# Side-chain swaps in a glucokinase minibinder

Target, glucokinase from Verrucomicrobiota: MEEHYIGVDLGGTKILAGIFDSEHRCLASDKTKTRSEEGYDAVCARIVRAVRSAAESAGIDPSKARGAGIGAPGSISSDESHVLFAPNLDWRDAPLKADLEAELGCPVWLGNDCNVAATGIHRLELEAKPNDMVSLFLGTGIGAGIITNGVFLTGATRAAGEVGHMVLDPDGPVCGCGTRGCFEALASRTAIFNKVKAAVNDGGELTQLMDADDDSVTRIRSGKLRRAIEAGDKLAVQVLDETCFYTGLAIANLCNLLNPEVVALGGGLVEQLHPVMLPKIRDAALERIMPGARRVRIIATALGDDAGITGAAILAHDHA

Starting binder, 64 residues: LEKAIQKFRDTSDDFIDAVLRIKFAIKKGRAGDKELMEMYAKDLEEALKQLIKSAKNLIKEAKK

Co-folded model of the target and the binder:
Amino acid sequence: MEEHYIGVDLGGTKILAGIFDSEHRCLASDKTKTRSEEGYDAVCARIVRAVRSAAESAGIDPSKARGAGIGAPGSISSDESHVLFAPNLDWRDAPLKADLEAELGCPVWLGNDCNVAATGIHRLELEAKPNDMVSLFLGTGIGAGIITNGVFLTGATRAAGEVGHMVLDPDGPVCGCGTRGCFEALASRTAIFNKVKAAVNDGGELTQLMDADDDSVTRIRSGKLRRAIEAGDKLAVQVLDETCFYTGLAIANLCNLLNPEVVALGGGLVEQLHPVMLPKIRDAALERIMPGARRVRIIATALGDDAGITGAAILAHDHA
Amino acid sequence: LEKAIQKFRDTSDDFIDAVLRIKFAIKKGRAGDKELMEMYAKDLEEALKQLIKSAKNLIKEAKK
């Protein structure tokens, strides 16, 4: 049987698309920028373009795929047809399933981006063994997919799992969501960028990460951060230590609340830096976890950046 | 002793992760990505060193 599945990871900054076989092997993939400022129709066109590019590389017709799974930010309708609310894309009640089906010619199913990435980790990396797992993704923002008693945690309005917006420091920085002291505002790549910018521009510190008063720099990529840390850049080490500390606090809170068997860390920051990050995160977390929840395994996902498209393809496979 | 057990479990998980990263990279057709594979090999070597160190310390602490 030569059945194919399409997986899409729609992020606020990038779109990944992959073509998968029935054994969940990635046959080809493509990546492009989301450019959400160009509007909904432009983002849909970019998704379709990335899928078609990956399909061409894999030598398949996307209209012949058994289906496409889309991991999208924000809350997804219970029938998996709409993105109900995605503030980072400025979307409300977006009919993404229908619009993508019209262009791709195969069935489309939507899932929350962090939940589909957690599905990839749970199904392929962990072989579906834990019934209680937290996947925690450290990127531009911070998101989670949470499995408890074998099912995803969704909440009353399908908005549960916003761990990036747990307040860890009430006197901390203002988060992009408007709240002060969110985990995301303390520990994301965005948080790292803001701390470095302030240290350089306001504090006069020198670093490999950024020149003073260079308004053209709008982010620090995880690879650049890794290289600075390897070179002994003191500001880079300091901001990473802060990220690890707050990540450990967040994990301890989640362990005390949910008692997971595994906390799996992902995202570009972890992909680049997990050997340095994990010991620090574990140290901060384990001293704060109550004895009954302390057996948790805190690991970095080996799937890396592909967990999202892999999980999205599994979503399509499960529906087909 | 409890700290030594925890450290051994952590380094065991790190070693397993390092092995899986290579396995998944090969499964995804990335064996030719020289920079990635060199990074994974470096990570694997370090994970193995830490696993051995933690195992020796666990044995030492268990004898006390």
């Amino acid at each position: 049987m030569e059945e194919h599945y399409i997986g899409v990871d729609l992020g606020g900054t990038k779109i990944l698309a992959g073509i998968f076989d029935s054994e969940h092997r990635c046959l080809a993939s493509d990546k492009t920028k989301t450019r959400s400022e160009e509007g909904y129709d432009a983002v849909c066109a970019r998704i379709v373009r990335a899928v078609r590019s990956a399909a061409e590389s894999a030598g398949i017709d996307p209209s012949k795929a058994r289906g496409a799974g889309i991991g999208a930010p924000g809350s997804i309708s219970s029938d998996e047809s709409h993105v109900l609310f995605a503030p980072n894309l400025d979307w409300r009640d977006a009919p993404l399933k229908a619009d993508l089906e019209a262009e791709l010619g195969c069935p489309v199913w939507l899932g929350n981006d962090c939940n589909v990435a957690a599905t990839g980790i749970h199904r392929l990396e962990l072989e579906a063994k834990p019934n209680d797992m937290v996947s925690l993704f450290l990127g531009t923002g911070i998101g989670a997919g949470i499995i408890t008693n074998g099912v995803f945690l969704t909440g009353a309005t399908r908005a549960a799992g916003e761990v990036g917006h747990m307040v860890l420091d009430p006197d901390g920085p203002v988060c992009g969501c408007g709240t002060r002291g969110c985990f995301e505002a303390l520990a994301s790549r965005t948080a790292i960028f803001n701390k470095v910018k302030a240290a350089v521009n306001d504090g006069g510190e020198l670093t490999q990460l950024m020149d003073a008063d260079d308004d053209s720099v709008t982010r620090i990529r995880s690879g650049k951060l890794r290289r600075a840390i390897e070179a002994g850049d003191k500001l880079a080490v300091q901001v990473l230590d802060e990220t690890c500390f707050y990540t450990g606090l967040a994990i301890a809170n989640l362990c005390n609340l949910l008692n997971p068997e595994v906390v799996a860390l992902g995202g570009g920051l972890v992909e680049q830096l997990h050997p340095v990050m994990l010991p620090k995160i574990r140290d901060a977390a384990l001293e704060r976890i109550m004895p009954g929840a302390r057996r948790v395994r805190i690991i970095a996902t080996a799937l890396g950046d592909d967990a999202g498209i892999t999980g999205a393809a599994i979503l399509a496979h499960d529906h087909a | 002793l409890e700290k030594a057990i925890q450290k051994f479990r952590d380094t065991s998980d790190d070693f397993i992760d390092a092995v899986l990263r290579i396995k998944f990279a090969i499964k995804k057709g990335r064996a030719g990505d020289k920079e990635l594979m060199e990074m994974y090999a470096k990570d694997l070597e370090e994970a193995l060193k830490q696993l051995i160190k933690s195992a020796k310390n666990l044995i030492k602490e268990a004898k006390k």

The target site combines the nonpolar residues Phe20, Leu124, Ala302 and Leu303 with the acidic Glu125 and Asp306 and the basic Arg226, Arg282 and Arg297. The binder meets it mainly through helix 1, with help from the following loop and helix 2. All structures and binding effects here are computed rather than measured, and may be mistaken. Each variant is made from, and compared with, the running best.

## Aspartate 17 to threonine

The predicted effect on affinity of swapping aspartate 17 to threonine is beneficial. Asp17, in helix 1, lies near the target's similarly charged Glu125. Thr17 instead hydrogen-bonds to the target backbone at Ala300 and rests against Ala302, probably trading repulsion for a good fit. Binder Arg21 also gains a hydrogen bond to the target's Glu271 backbone, and binder Asp43 a salt bridge to Arg226. The swap is carried forward.

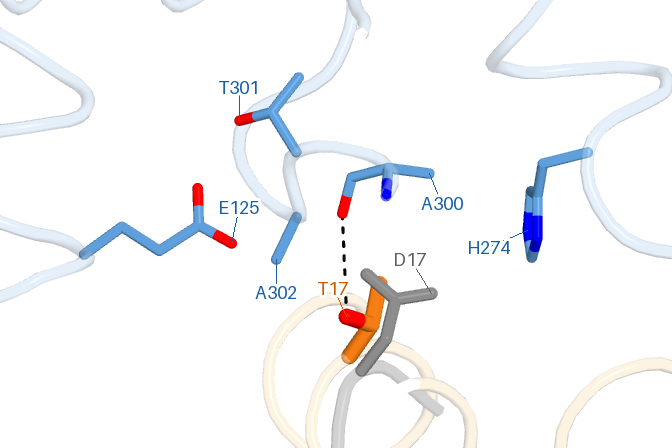
Aspartate 17 (gray, old) to threonine (orange, new), with target Glu125, Ala300 and Ala302 in blue. Here and below, any dashes link polar atoms that lie close in one sampled model; a bond that most other predictions lack is treated as absent in the text.

## Lysine 27 to arginine

Our model estimates that swapping lysine 27 to arginine does not change binding. Lys27, late in helix 1, leans on target Arg25. Arg27 hydrogen-bonds to the target's Glu23 backbone but sits near the positive charge of Arg25, and binder Arg21 loses its bond to Glu271. These effects may cancel, and the swap is not kept.

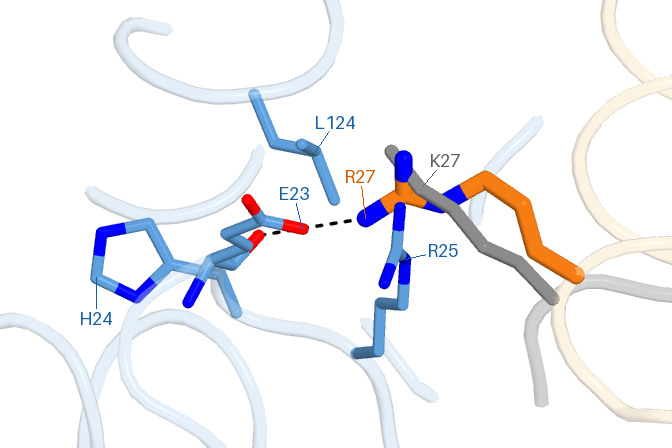
Lysine 27 to arginine, with target Glu23, His24 and Arg25.

## Phenylalanine 24 to methionine

If phenylalanine 24 is swapped to methionine, predicted binding stays put. The ring, in helix 1, touches target Leu124, Glu125, Ala302 and Leu303. Methionine retains Ala302 and Leu303, while binder Asp43 picks up target Pro275. A flexible nonpolar chain seems an adequate substitute, but the running best keeps Phe24.

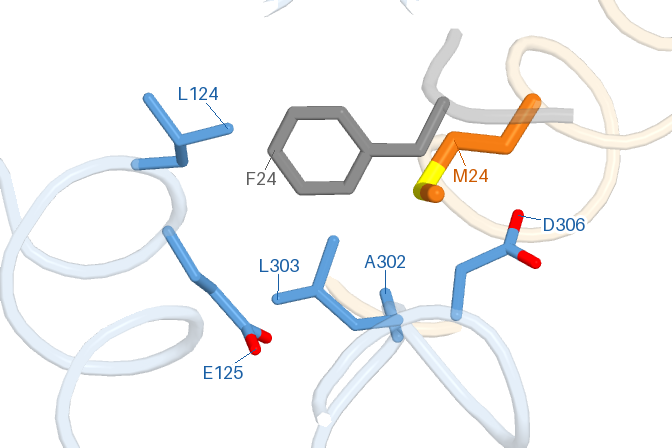
Phenylalanine 24 to methionine, with target Leu124, Glu125, Ala302 and Leu303.

## Methionine 39 to glutamine

No effect on affinity is expected from swapping methionine 39 to glutamine. Met39, in helix 2, lies against target Arg226, whereas glutamine finds no lasting partner. The binder also loses the hydrogen bonds and salt bridge that arrived with Thr17. The contacts do not explain why this costs so little. Met39 stays.

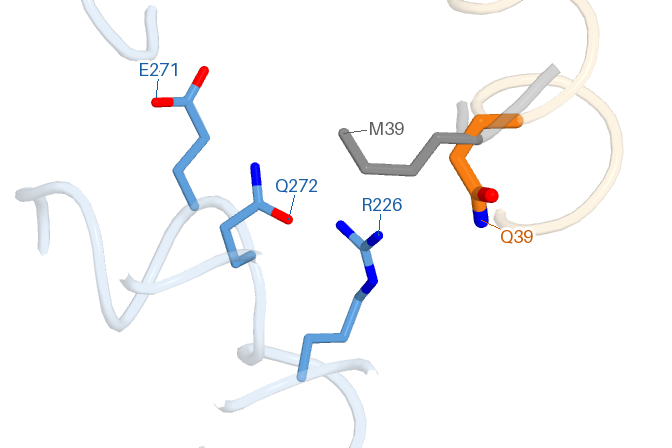
Methionine 39 to glutamine, with target Arg226, Glu271 and Gln272.

## Arginine 21 to leucine and lysine 28 to phenylalanine

Our model estimates that swapping arginine 21 to leucine and lysine 28 to phenylalanine, both in helix 1, greatly boosts binding. Leu21 gives up arginine's hydrogen bonds to target Glu271 and His274 but still touches His274 and Ala302. Phe28 gives up lysine's salt bridge to target Asp306 and its hydrogen bond to the Leu303 backbone. The ring keeps contact with Cys26 and Asp306 and settles against Phe20, Leu124 and Leu303.

Elsewhere, binder Lys27, Met39 and Asp43 reach target Leu124, Gln272 and Pro275, respectively, while binder Thr17 leaves Ala302. Burial of nonpolar surface plausibly outweighs the lost polar bonds, although neither swap can be credited alone. Both are carried forward.

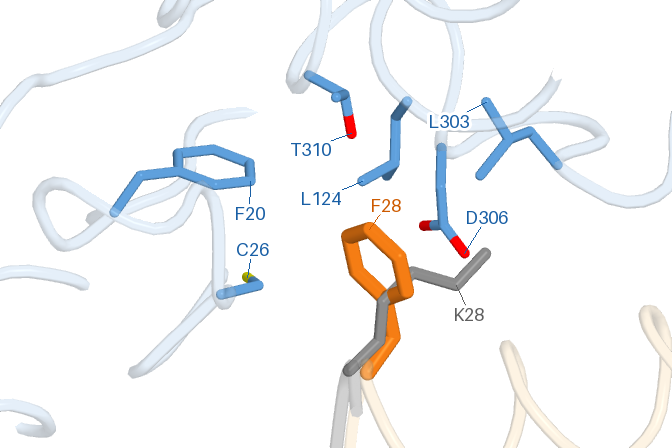
Lysine 28 to phenylalanine, with target Phe20, Cys26, Leu124, Leu303 and Asp306.

## Aspartate 10 to glutamate and aspartate 14 to glycine

If aspartate 10 is swapped to glutamate and aspartate 14 to glycine, predicted binding goes down sharply. The aspartates, a turn apart in helix 1, both form salt bridges with target Arg282. Glu10 touches that arginine without bridging, and Gly14 has no stable contact. Lost charge pairing is a likely cause, and glycine may also loosen the helix. Neither swap is kept.

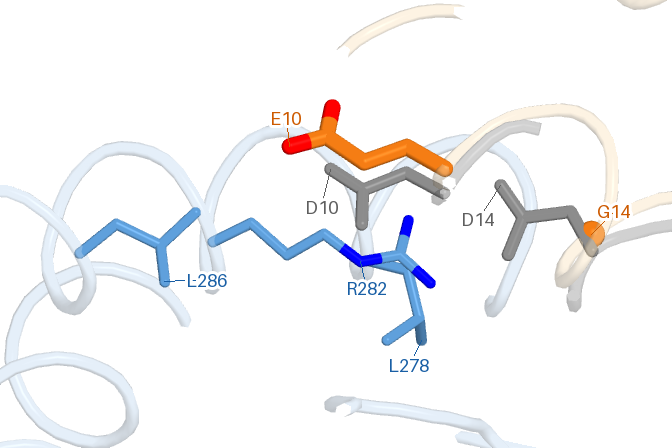
Aspartate 10 to glutamate and aspartate 14 to glycine, with target Arg282 and Leu286.

## Phenylalanine 28 to isoleucine and arginine 30 to tyrosine

The predicted effect on affinity of swapping phenylalanine 28 to isoleucine and arginine 30 to tyrosine is strongly detrimental. Ile28 reaches only target Asp306, withdrawing from the nonpolar patch. In the binder's loop, Tyr30 touches Asp306 but cannot replace arginine's salt bridge to it. Binder Gln6 and Lys27 also lose contacts. Either swap could be responsible, and both are dropped.

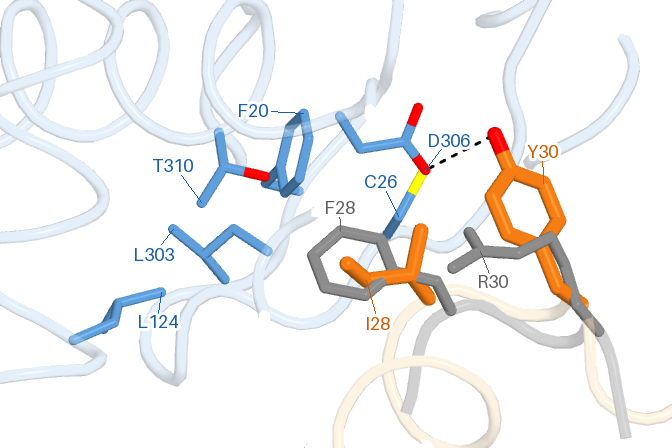
Phenylalanine 28 to isoleucine and arginine 30 to tyrosine, with target Phe20, Leu124, Leu303 and Asp306.

## Aspartate 10 to glutamine and arginine 30 to glutamate

Our model estimates that swapping aspartate 10 to glutamine and arginine 30 to glutamate greatly diminishes binding. This variant cannot be placed reliably on the target, so its contacts are unknown. Neutralizing a partner of target Arg282 and reversing the charge facing target Asp306 would plausibly weaken both ends of the interface. The running best is unchanged.

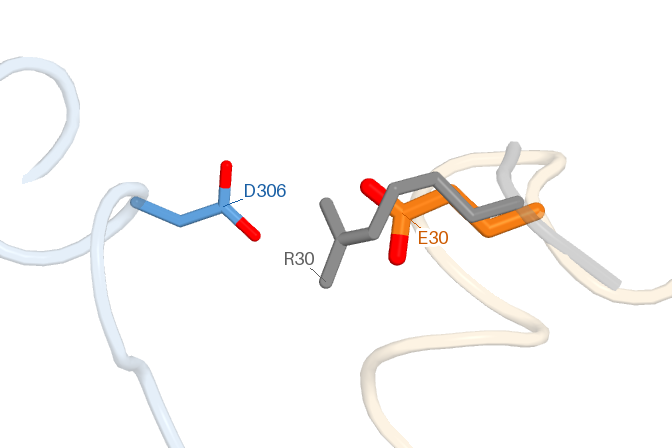
Arginine 30 to glutamate, overlaid on the running best's pose, with target Asp306.

## Aspartate 10 to valine and leucine 36 to alanine

If aspartate 10 is swapped to valine and leucine 36 to alanine, predicted binding falls steeply. Val10 touches target Arg282 but has no charge to pair with it, and binder Gln6 leaves target Leu286. Leu36, in helix 2, only grazes target Glu271, and alanine makes no persistent contact. The missing salt bridge seems the likelier cause, though it is not isolated. Neither swap is kept.

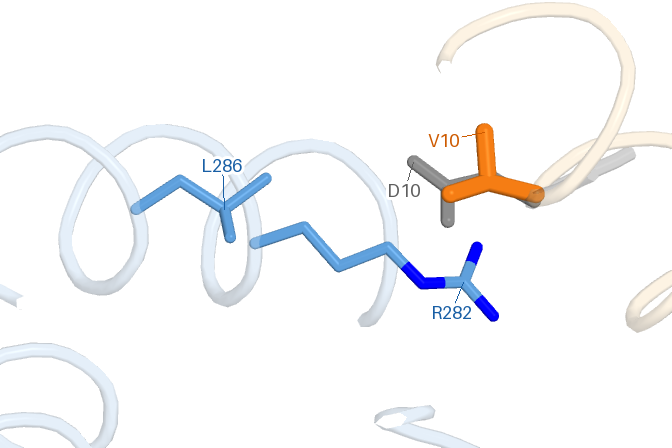
Aspartate 10 to valine, with target Arg282 and Leu286.

## Phenylalanine 24 to isoleucine

The computed effect on affinity of swapping phenylalanine 24 to isoleucine is detrimental. Ile24 keeps target Ala302 and Leu303 but loses Leu124 and Glu125. Methionine gives up the same contacts without penalty, so that loss is an incomplete explanation. Here binder Lys27 also leaves Leu124, and a side chain branched near the backbone may fit this helical position less well. Phe24 stays.

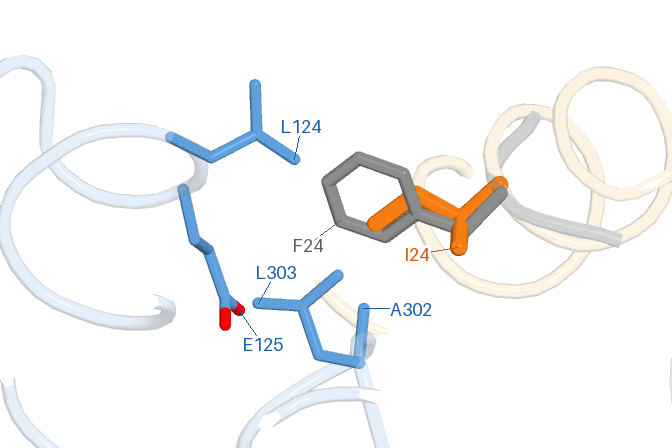
Phenylalanine 24 to isoleucine, with target Leu124, Glu125, Ala302 and Leu303.

## Aspartate 14 to serine and methionine 39 to isoleucine

Our model estimates that swapping aspartate 14 to serine and methionine 39 to isoleucine diminishes binding. Ser14 replaces a salt bridge to target Arg282 with a hydrogen bond, and binder Asp10 adds a backbone hydrogen bond to that arginine. Ile39 merely brushes target Arg226 and Gln272, where methionine sits snugly. Weaker attraction and looser packing may both contribute. The pair is dropped.

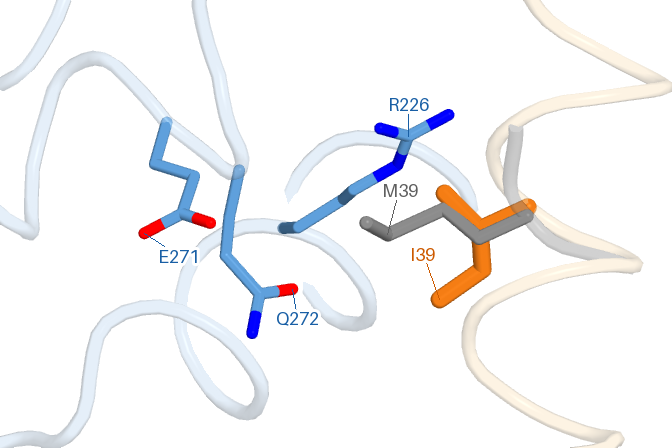
Methionine 39 to isoleucine, with target Arg226, Glu271 and Gln272.

## Aspartate 10 to proline and tyrosine 40 to phenylalanine

If aspartate 10 is swapped to proline and tyrosine 40 to phenylalanine, predicted binding goes far down. The modelled complex is too uncertain to show contacts. Proline removes the charge paired with target Arg282 and probably distorts helix 1, while Phe40, in helix 2, lacks the hydroxyl for tyrosine's hydrogen bond to target Glu271. Neither swap is kept.

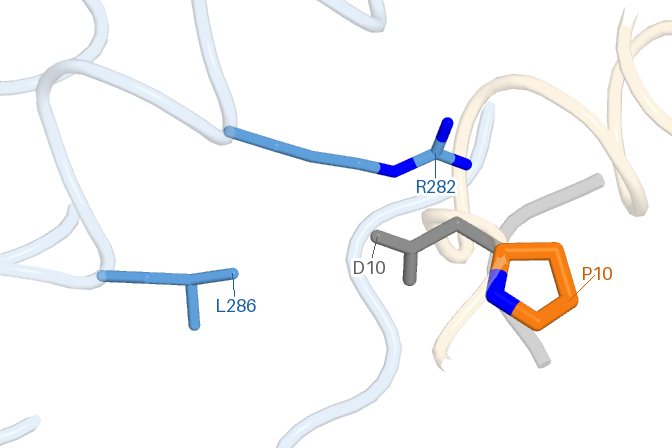
Aspartate 10 to proline, overlaid on the running best's pose, with target Arg282 and Leu286.

## Arginine 9 to phenylalanine

No effect on affinity is expected from swapping arginine 9 to phenylalanine. Neither side chain consistently engages the target from this helix 1 position, so the ring probably has little to bury. Binder Gln6 and Lys27 lose touch with target Leu286 and Leu124 at no evident cost. Arg9 stays.

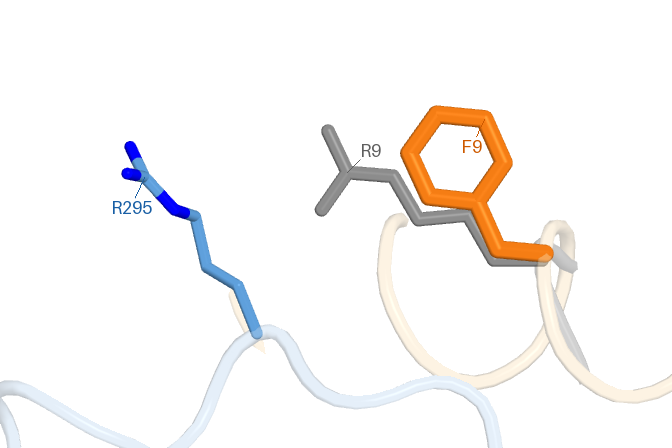
Arginine 9 to phenylalanine, with target Arg295.

## Lysine 27 to arginine alongside Leu21 and Phe28

Our model estimates that swapping lysine 27 to arginine now boosts binding. Lys27 touches target Leu124 and the similarly charged Arg25. Arg27 keeps Leu124, avoids Arg25 and hydrogen-bonds to the target backbone at Glu23 and His24. This apparently outweighs the separation of binder Leu21 and Asp43 from target His274 and Pro275. Because the same swap is neutral without Leu21 and Phe28, those residues may help position the arginine. The swap is carried forward.

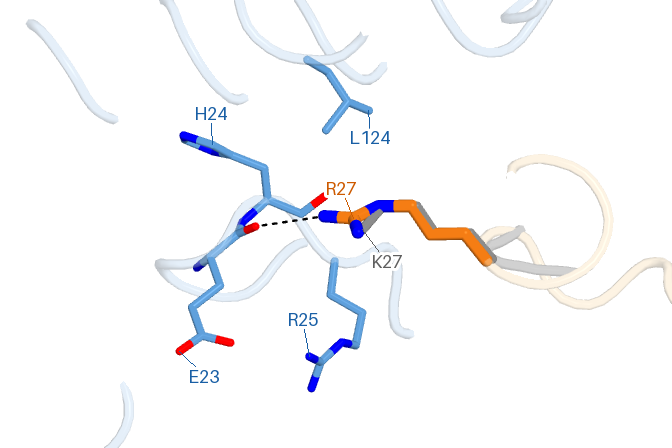
Lysine 27 to arginine, with target Glu23, His24, Arg25 and Leu124.

## The best design and the target's preferences

The best design overall carries Thr17, Leu21, Arg27 and Phe28. It is predicted to bind far better than the starting binder, through a confidently modelled interface.

Final sequence: LEKAIQKFRDTSDDFITAVLLIKFAIRFGRAGDKELMEMYAKDLEEALKQLIKSAKNLIKEAKK

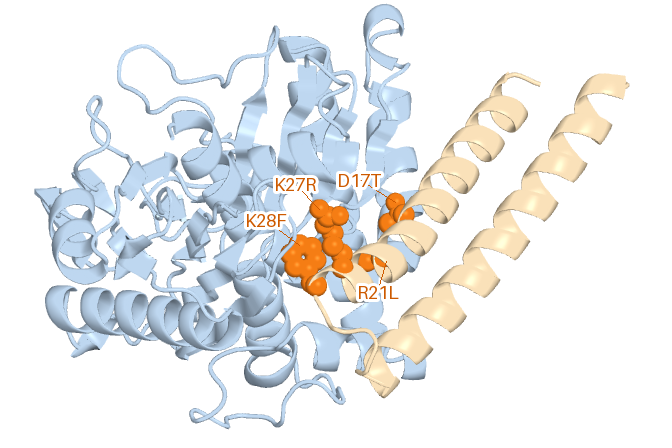
The final complex, with the target pale blue, the binder pale orange and side chains that differ from the start as orange spheres.

The predictions favor a binder helix that is acidic near its start and nonpolar further along. Binder Asp10 and Asp14 pair with target Arg282, and binder Asp13, which is not varied, with Arg297. Position 17, near target Glu125, does better with a small, neutral hydrogen-bonding residue. Leucine at 21 together with phenylalanine at 28 suits the target surface from Ala302 to Phe20, and position 24 accepts phenylalanine or methionine. In that setting, arginine at 27 reaches the backbone of a target loop, while arginine at 30 pairs with target Asp306. Helix 2 meets target Arg226 through Asp43 and Met39, though glutamine is tolerated at 39.

The predictions disfavor isoleucine at binder position 24 and show no gain from a ring at 9. On the less direct evidence of paired swaps, they also argue against replacing Asp10 or Asp14, shrinking Phe28, removing the positive charge at 30, or putting glycine or proline in helix 1.